User: The target is a peptidase A2 domain-containing protein from Pleurodeles waltl, and the binder is an 89-residue minibinder.

Target sequence: MEDHFVLSLKEKVSCTNKFDTEKTRKGINCTEIDKEPYIPPDCEIVIDGLNVKVLADSGSPYTILSDQFFNENWDDKKLEPNDVKVYGFGGKEIDMLGFFIADIKFLNRSIIGKVYVAIDGLHVIGWRHQKKMGMVLNPNAKNPVYLSDNI

Starting design: SRPYRRLSKEERRRLYGGAARAARRLYESGSEEAEQELRQALRNVRDALRDAGQDPEADFYQRQIRLAPERAEQLLGFFEQELEEAEEQ

How does the binder sit?

Expert: Mostly along its third helix. Binder Phe60, Leu75 and Phe78 cover a hydrophobic strand surface around target Ile101 and Ile112. Binder Arg71 forms a salt bridge with target Asp103, Glu82 with target Lys114, and Glu85 and Glu88 with target Arg128. All structures and binding effects here are computed and would need experimental confirmation.

User: Describe the change in predicted affinity from Tyr4 to Phe with Gln54 to Lys.

Expert: Predicted affinity falls. In the binder's loops, Tyr4 originally rests against target Pro81 and Gln54 grazes target Glu80. The candidate removes a hydroxyl and adds a positive charge, but cannot be placed reliably, so the cause is unclear.

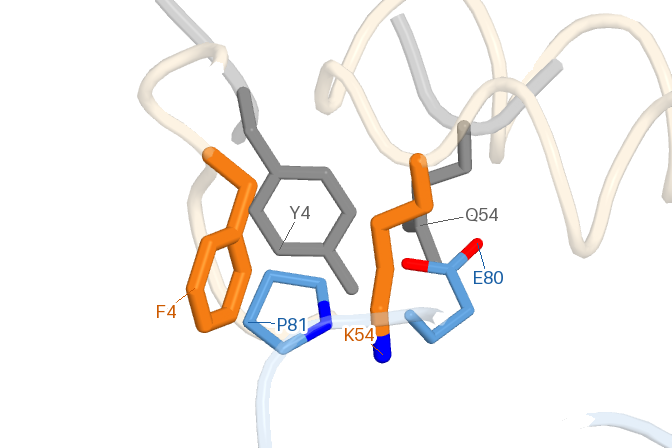
Tyr4 to Phe and Gln54 to Lys near target Glu80 and Pro81, with old side chains gray, new ones orange and target residues blue. Throughout, dashed lines are the polar contacts of just the one model drawn; the discussion ignores those that don't recur across predictions.

User: I'm curious whether Phe60 to Leu, Gly77 to Asp and Gln81 to Tyr leave the target bound more firmly.

Expert: No, less firmly, by prediction. Before mutation, Phe60 covers target Ile101 and Ile112, while Gly77's backbone and Gln81 meet target Lys132. The new placement is uncertain. Leucine may cover the isoleucines less fully, though any of the three mutations could be responsible.

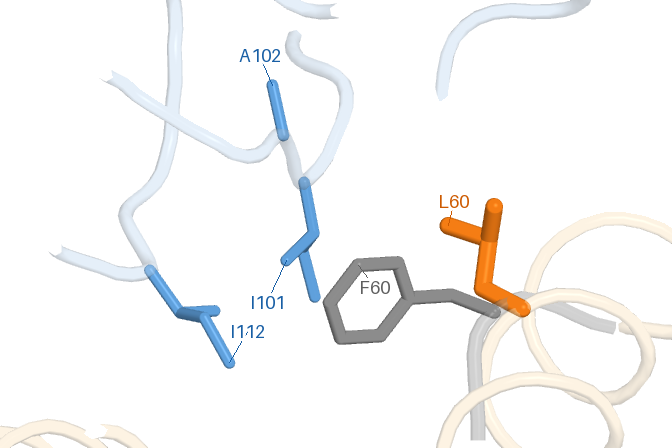
Phe60 to Leu, overlaid on the earlier pose, with target Ile101, Ala102 and Ile112.

User: True or false: Arg21 to Glu with Gln54 to Arg would boost affinity.

Expert: False; predicted affinity stays about level. Position 21, in the first helix, has no lasting target contact either way. Arg54 only brushes target Glu80 and Phe99, forming no salt bridge, and binder Gln81 loses touch with target Lys132. The starting sequence remains the working design.

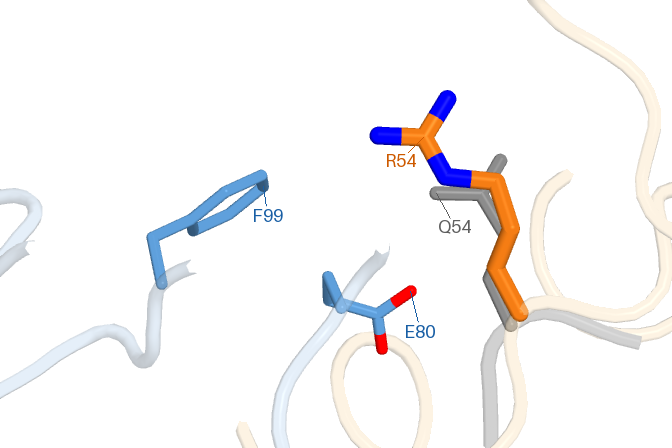
Gln54 to Arg beside target Glu80 and Phe99.

User: What happens with Arg71 to Ser and Glu85 to Ile?

Expert: Predicted affinity falls, and no dependable pose emerges. Serine cannot reproduce Arg71's salt bridge to target Asp103 or its reach across Ile112, and isoleucine cannot pair with target Arg128 as Glu85 does. Losing these charge pairs plausibly explains the drop.

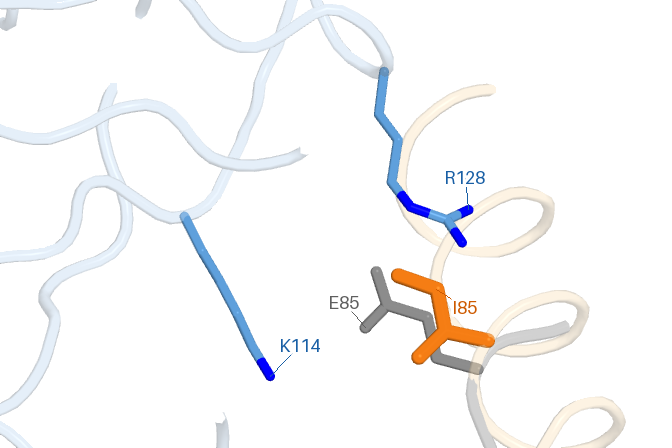
Glu85 to Ile near target Lys114 and Arg128.

User: Do Gln54 to Tyr, Pro56 to Ser and Gln81 to Asn give a firmer hold?

Expert: No, about as firm in the model. Tyr54 lies against target Glu80 and Pro81, and Ser56 replaces proline's packing with hydrogen bonds to target Lys78 and Glu80. However, the shorter Asn81 only skims target Arg128 and Lys132. Gains and losses may cancel, and the working design stays.

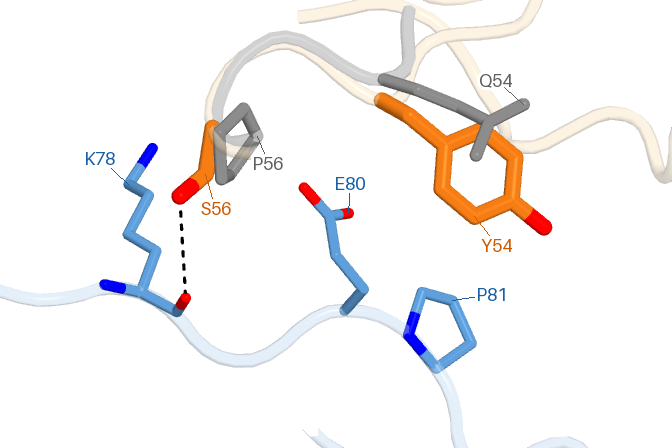
Pro56 to Ser and Gln54 to Tyr with target Lys78, Glu80 and Pro81.

User: True or false: Gly17 to Ser, Gln81 to Leu and Glu88 to Lys would raise affinity.

Expert: True, predicted affinity goes up, and this becomes the working design. Leu81 lies against both target Arg128 and Lys132, probably suiting their long hydrocarbon stems. Binder Glu80 gains a salt bridge to Lys132 as Gly77's hydrogen bond disappears. Ser17 stays off the interface, and Lys88 trades a salt bridge with Arg128 for possible repulsion. Leu81 is a plausible contributor, but is not tested alone.

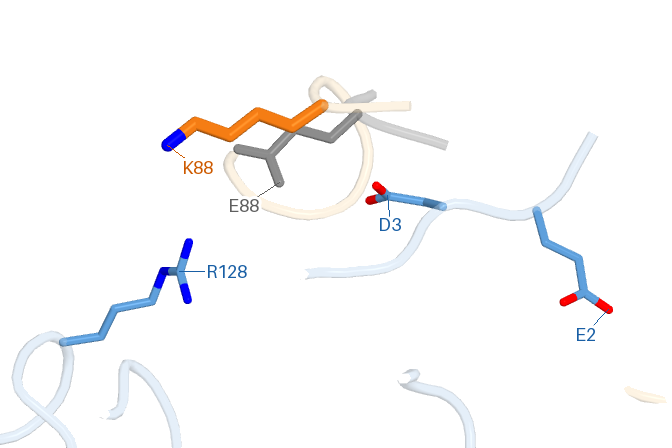
Glu88 to Lys near target Glu2, Asp3 and Arg128.

User: Describe the effect of Pro56 to His with Phe78 to His.

Expert: Predicted affinity falls sharply, leaving the pose unresolved. In the working design, Pro56 touches target Lys78 and Glu80, and Phe78 spans target Ile101, Ile112 and Gly113. A polar histidine probably suits that greasy patch poorly, although His56 may also contribute.

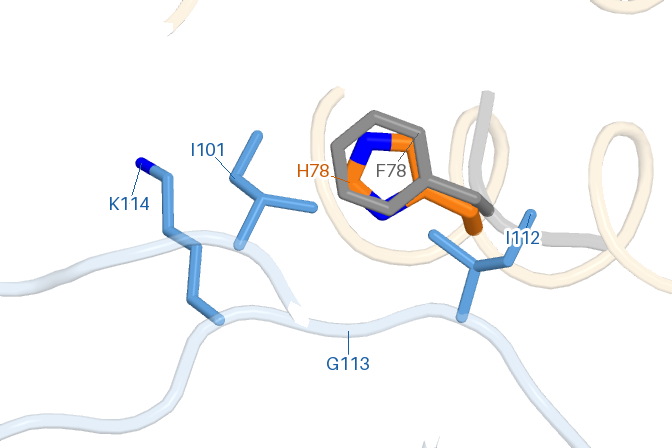
Phe78 to His with target Ile101, Ile112, Gly113 and Lys114.

User: Is the target held more firmly with Lys9 to Arg and Pro56 to Gly?

Expert: Yes, more firmly, according to the prediction, and both mutations carry forward. Arg9 stays clear of the target, and Gly56 keeps only a faint contact with target Glu80. Meanwhile, binder Glu57 reaches target Phe99, Glu85 settles against target Tyr62, and Lys88 no longer sits close to target Arg128. A more flexible start to the third helix may allow this adjustment.

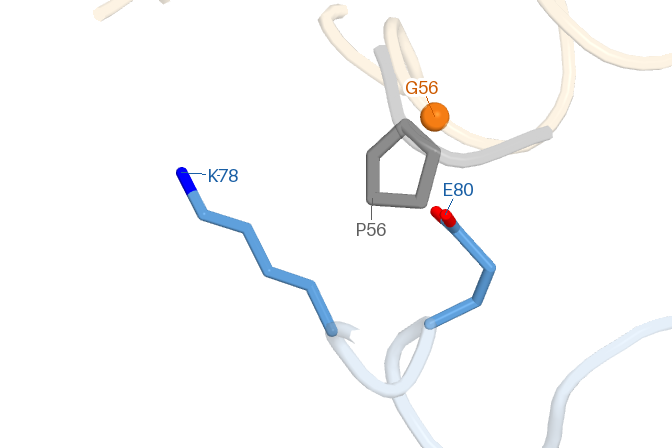
Pro56 to Gly beside target Lys78 and Glu80.

User: True or false: Gln74 to Asn, Glu80 to Arg and Glu84 to Asp would improve affinity.

Expert: False; predicted affinity drops steeply. Asn74 stays against target Ile112 and adds a hydrogen bond to Ser110. But reversing binder Glu80's charge removes its salt bridge with target Lys132, and the shorter Asp84 loses Glu84's bridge to target Arg128. Leu81's contacts there also weaken. These losses seem to outweigh the new bond.

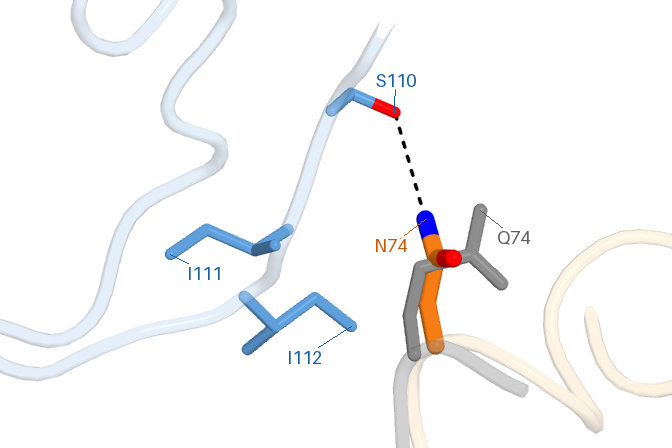
Gln74 to Asn with target Ser110, Ile111 and Ile112.

User: How does affinity respond to Phe78 to Ile with Lys88 to Tyr?

Expert: Predicted affinity falls a long way, with no trustworthy placement. Isoleucine is hydrophobic but lacks Phe78's broad ring, suggesting that shape matters over target Ile101, Ile112 and Gly113. Replacing Lys88, which by now touches target Asp3, could also cost something.

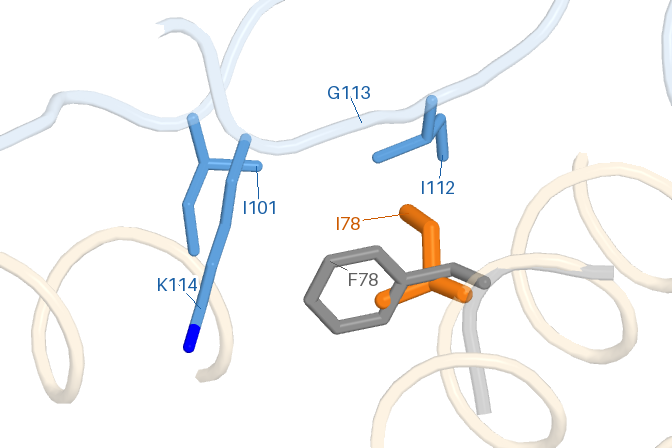
Phe78 to Ile, overlaid on the earlier pose, with target Ile101, Ile112, Gly113 and Lys114.

User: I'm curious whether Glu73 to Met, Leu75 to Ala and Glu85 to Tyr tighten the hold.

Expert: No, the predicted hold is far weaker, and the pose is uncertain. Glu73 has no regular target partner, but Leu75 covers target Ile112, and Glu85 hydrogen-bonds to target Tyr62 while pairing with Arg128. Alanine removes bulk and tyrosine removes charge, either of which could hurt.

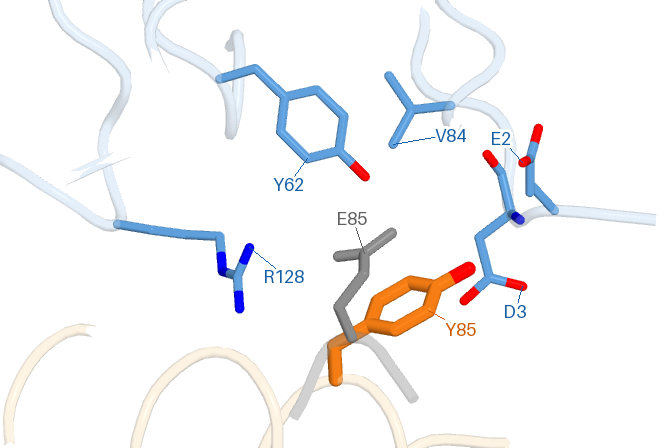
Glu85 to Tyr, overlaid on the earlier pose, near target Tyr62, Val84 and Arg128.

User: True or false: Phe60 to Tyr with Leu75 to Val would boost affinity.

Expert: False; computed affinity goes down heavily, and the binder cannot be positioned with confidence. Both original residues lie against target Ile112, with Phe60 also covering Ile101. Tyrosine brings a hydroxyl to a nonpolar surface, while valine is shorter and less favorable in helices. The patch may demand a close fit.

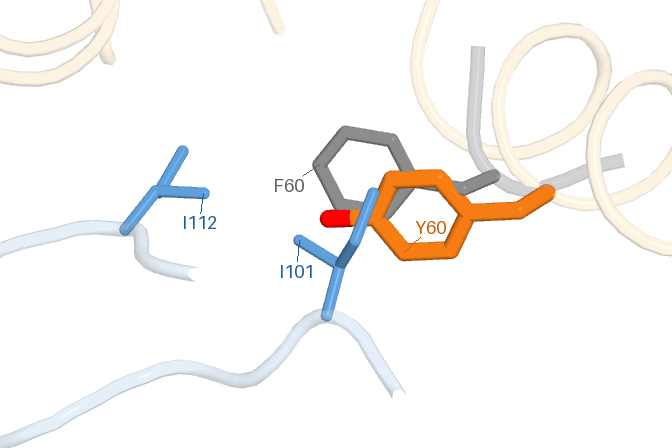
Phe60 to Tyr, overlaid on the earlier pose, with target Ile101 and Ile112.

User: Describe the change from Tyr4 to Ala with Glu84 to Ala.

Expert: Predicted affinity falls sharply. The alanines give up Tyr4's contact with target Pro81 and Glu84's salt bridge to target Arg128. Binder Arg6 also loses a hydrogen bond to target Asn82, and Leu81 loses contacts with Arg128 and Lys132. The interface appears to loosen in two places.

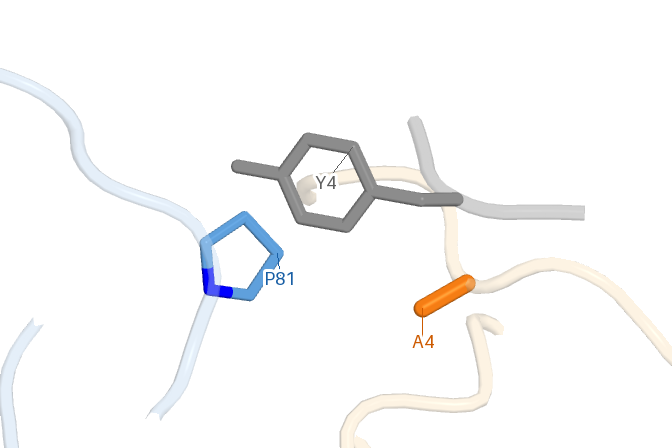
Tyr4 to Ala beside target Pro81.

User: Do Gln64 to Ile and Gln89 to Ile bind the target more firmly?

Expert: No, less firmly in the prediction. Ile64 only grazes target Ile112, as glutamine does, and terminal Ile89 loses faint contacts with target Glu2 and Asp83. Binder Gly56 gains a hydrogen bond to target Glu80, but Lys88 again approaches positively charged target Arg128. The added hydrophobicity seems to buy no packing.

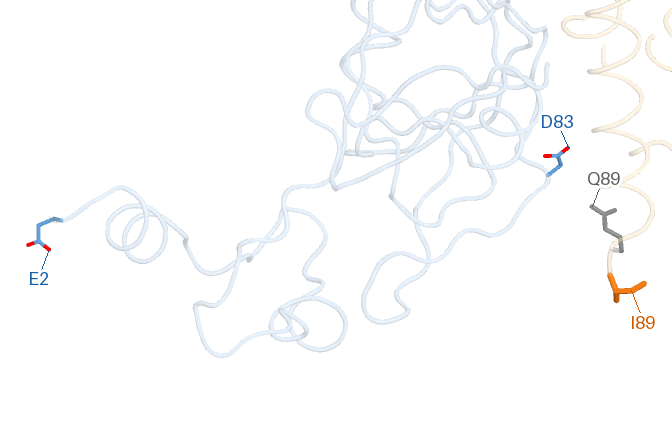
Gln89 to Ile near target Glu2 and Asp83.

User: True or false: Arg39 to Ile with Phe79 to Leu would increase affinity.

Expert: True, predicted affinity goes up greatly, making this the working design. Neither position, in the second and third helices respectively, holds the target before or after. Binder Arg6 and Glu57 even lose some contacts, so the interface does not explain the gain. Better packing within the binder is one possibility.

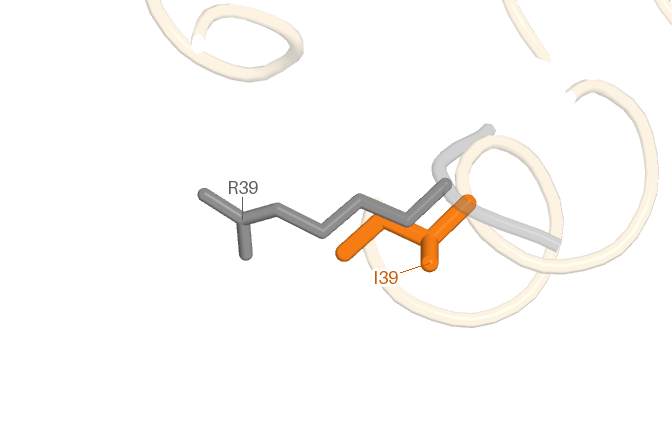
Arg39 to Ile, with no target residue close enough to draw.

User: What follows from Glu57 to Asp, Phe60 to Tyr and Glu84 to Lys?

Expert: Predicted affinity falls steeply, and no reliable pose remains. Aspartate shortens a side chain that lies against target Glu80 and Phe99, tyrosine again adds polarity over target Ile101 and Ile112, and lysine turns target Arg128's partner into a like charge. Their separate effects are unknown.

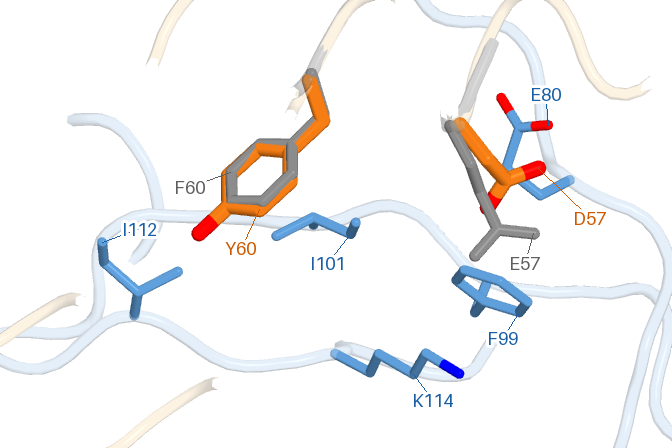
Glu57 to Asp and Phe60 to Tyr, overlaid on the earlier pose, with target Glu80, Phe99, Ile101, Ile112 and Lys114.

User: Which design comes out best, and what does this target want?

Expert: The best combines Lys9 to Arg, Gly17 to Ser, Arg39 to Ile, Pro56 to Gly, Phe79 to Leu, Gln81 to Leu and Glu88 to Lys. Its predicted binding is far better than the starting design's, with a confidently modelled interface.

Final design: SRPYRRLSREERRRLYSGAARAARRLYESGSEEAEQELIQALRNVRDALRDAGQDGEADFYQRQIRLAPERAEQLLGFLELELEEAEKQ

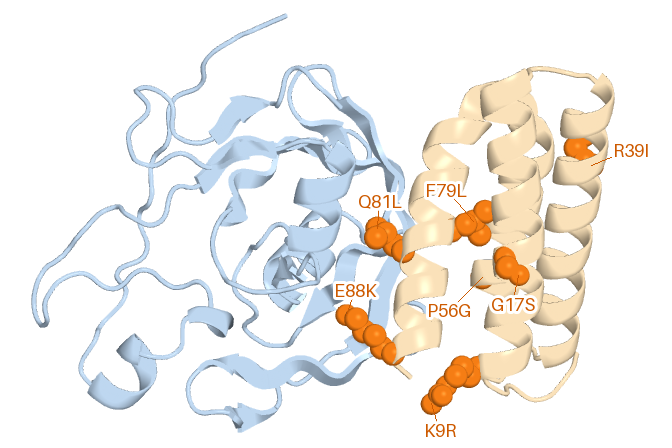
The final complex, with the target pale blue, the binder pale orange and side chains that differ from the start as orange spheres.

The predictions favor a hydrophobic center on the binder's third helix, with Phe60, Leu75 and Phe78 covering the patch around target Ile101 and Ile112. Around it, they favor matched charges: binder Arg71 for target Asp103, Glu80 for Lys132, Glu82 for Lys114, and Glu84 and Glu85 for Arg128. Binder Leu81 fits against target Arg128 and Lys132, and Tyr4 against target Pro81. Positions away from the interface can matter too, as Ile39 and Leu79 together show.

Because the mutations come in groups, individual roles remain inferences. Still, the predictions argue against making the hydrophobic center smaller or more polar, and against shortening, neutralizing or reversing the glutamates at binder positions 80, 84 and 85.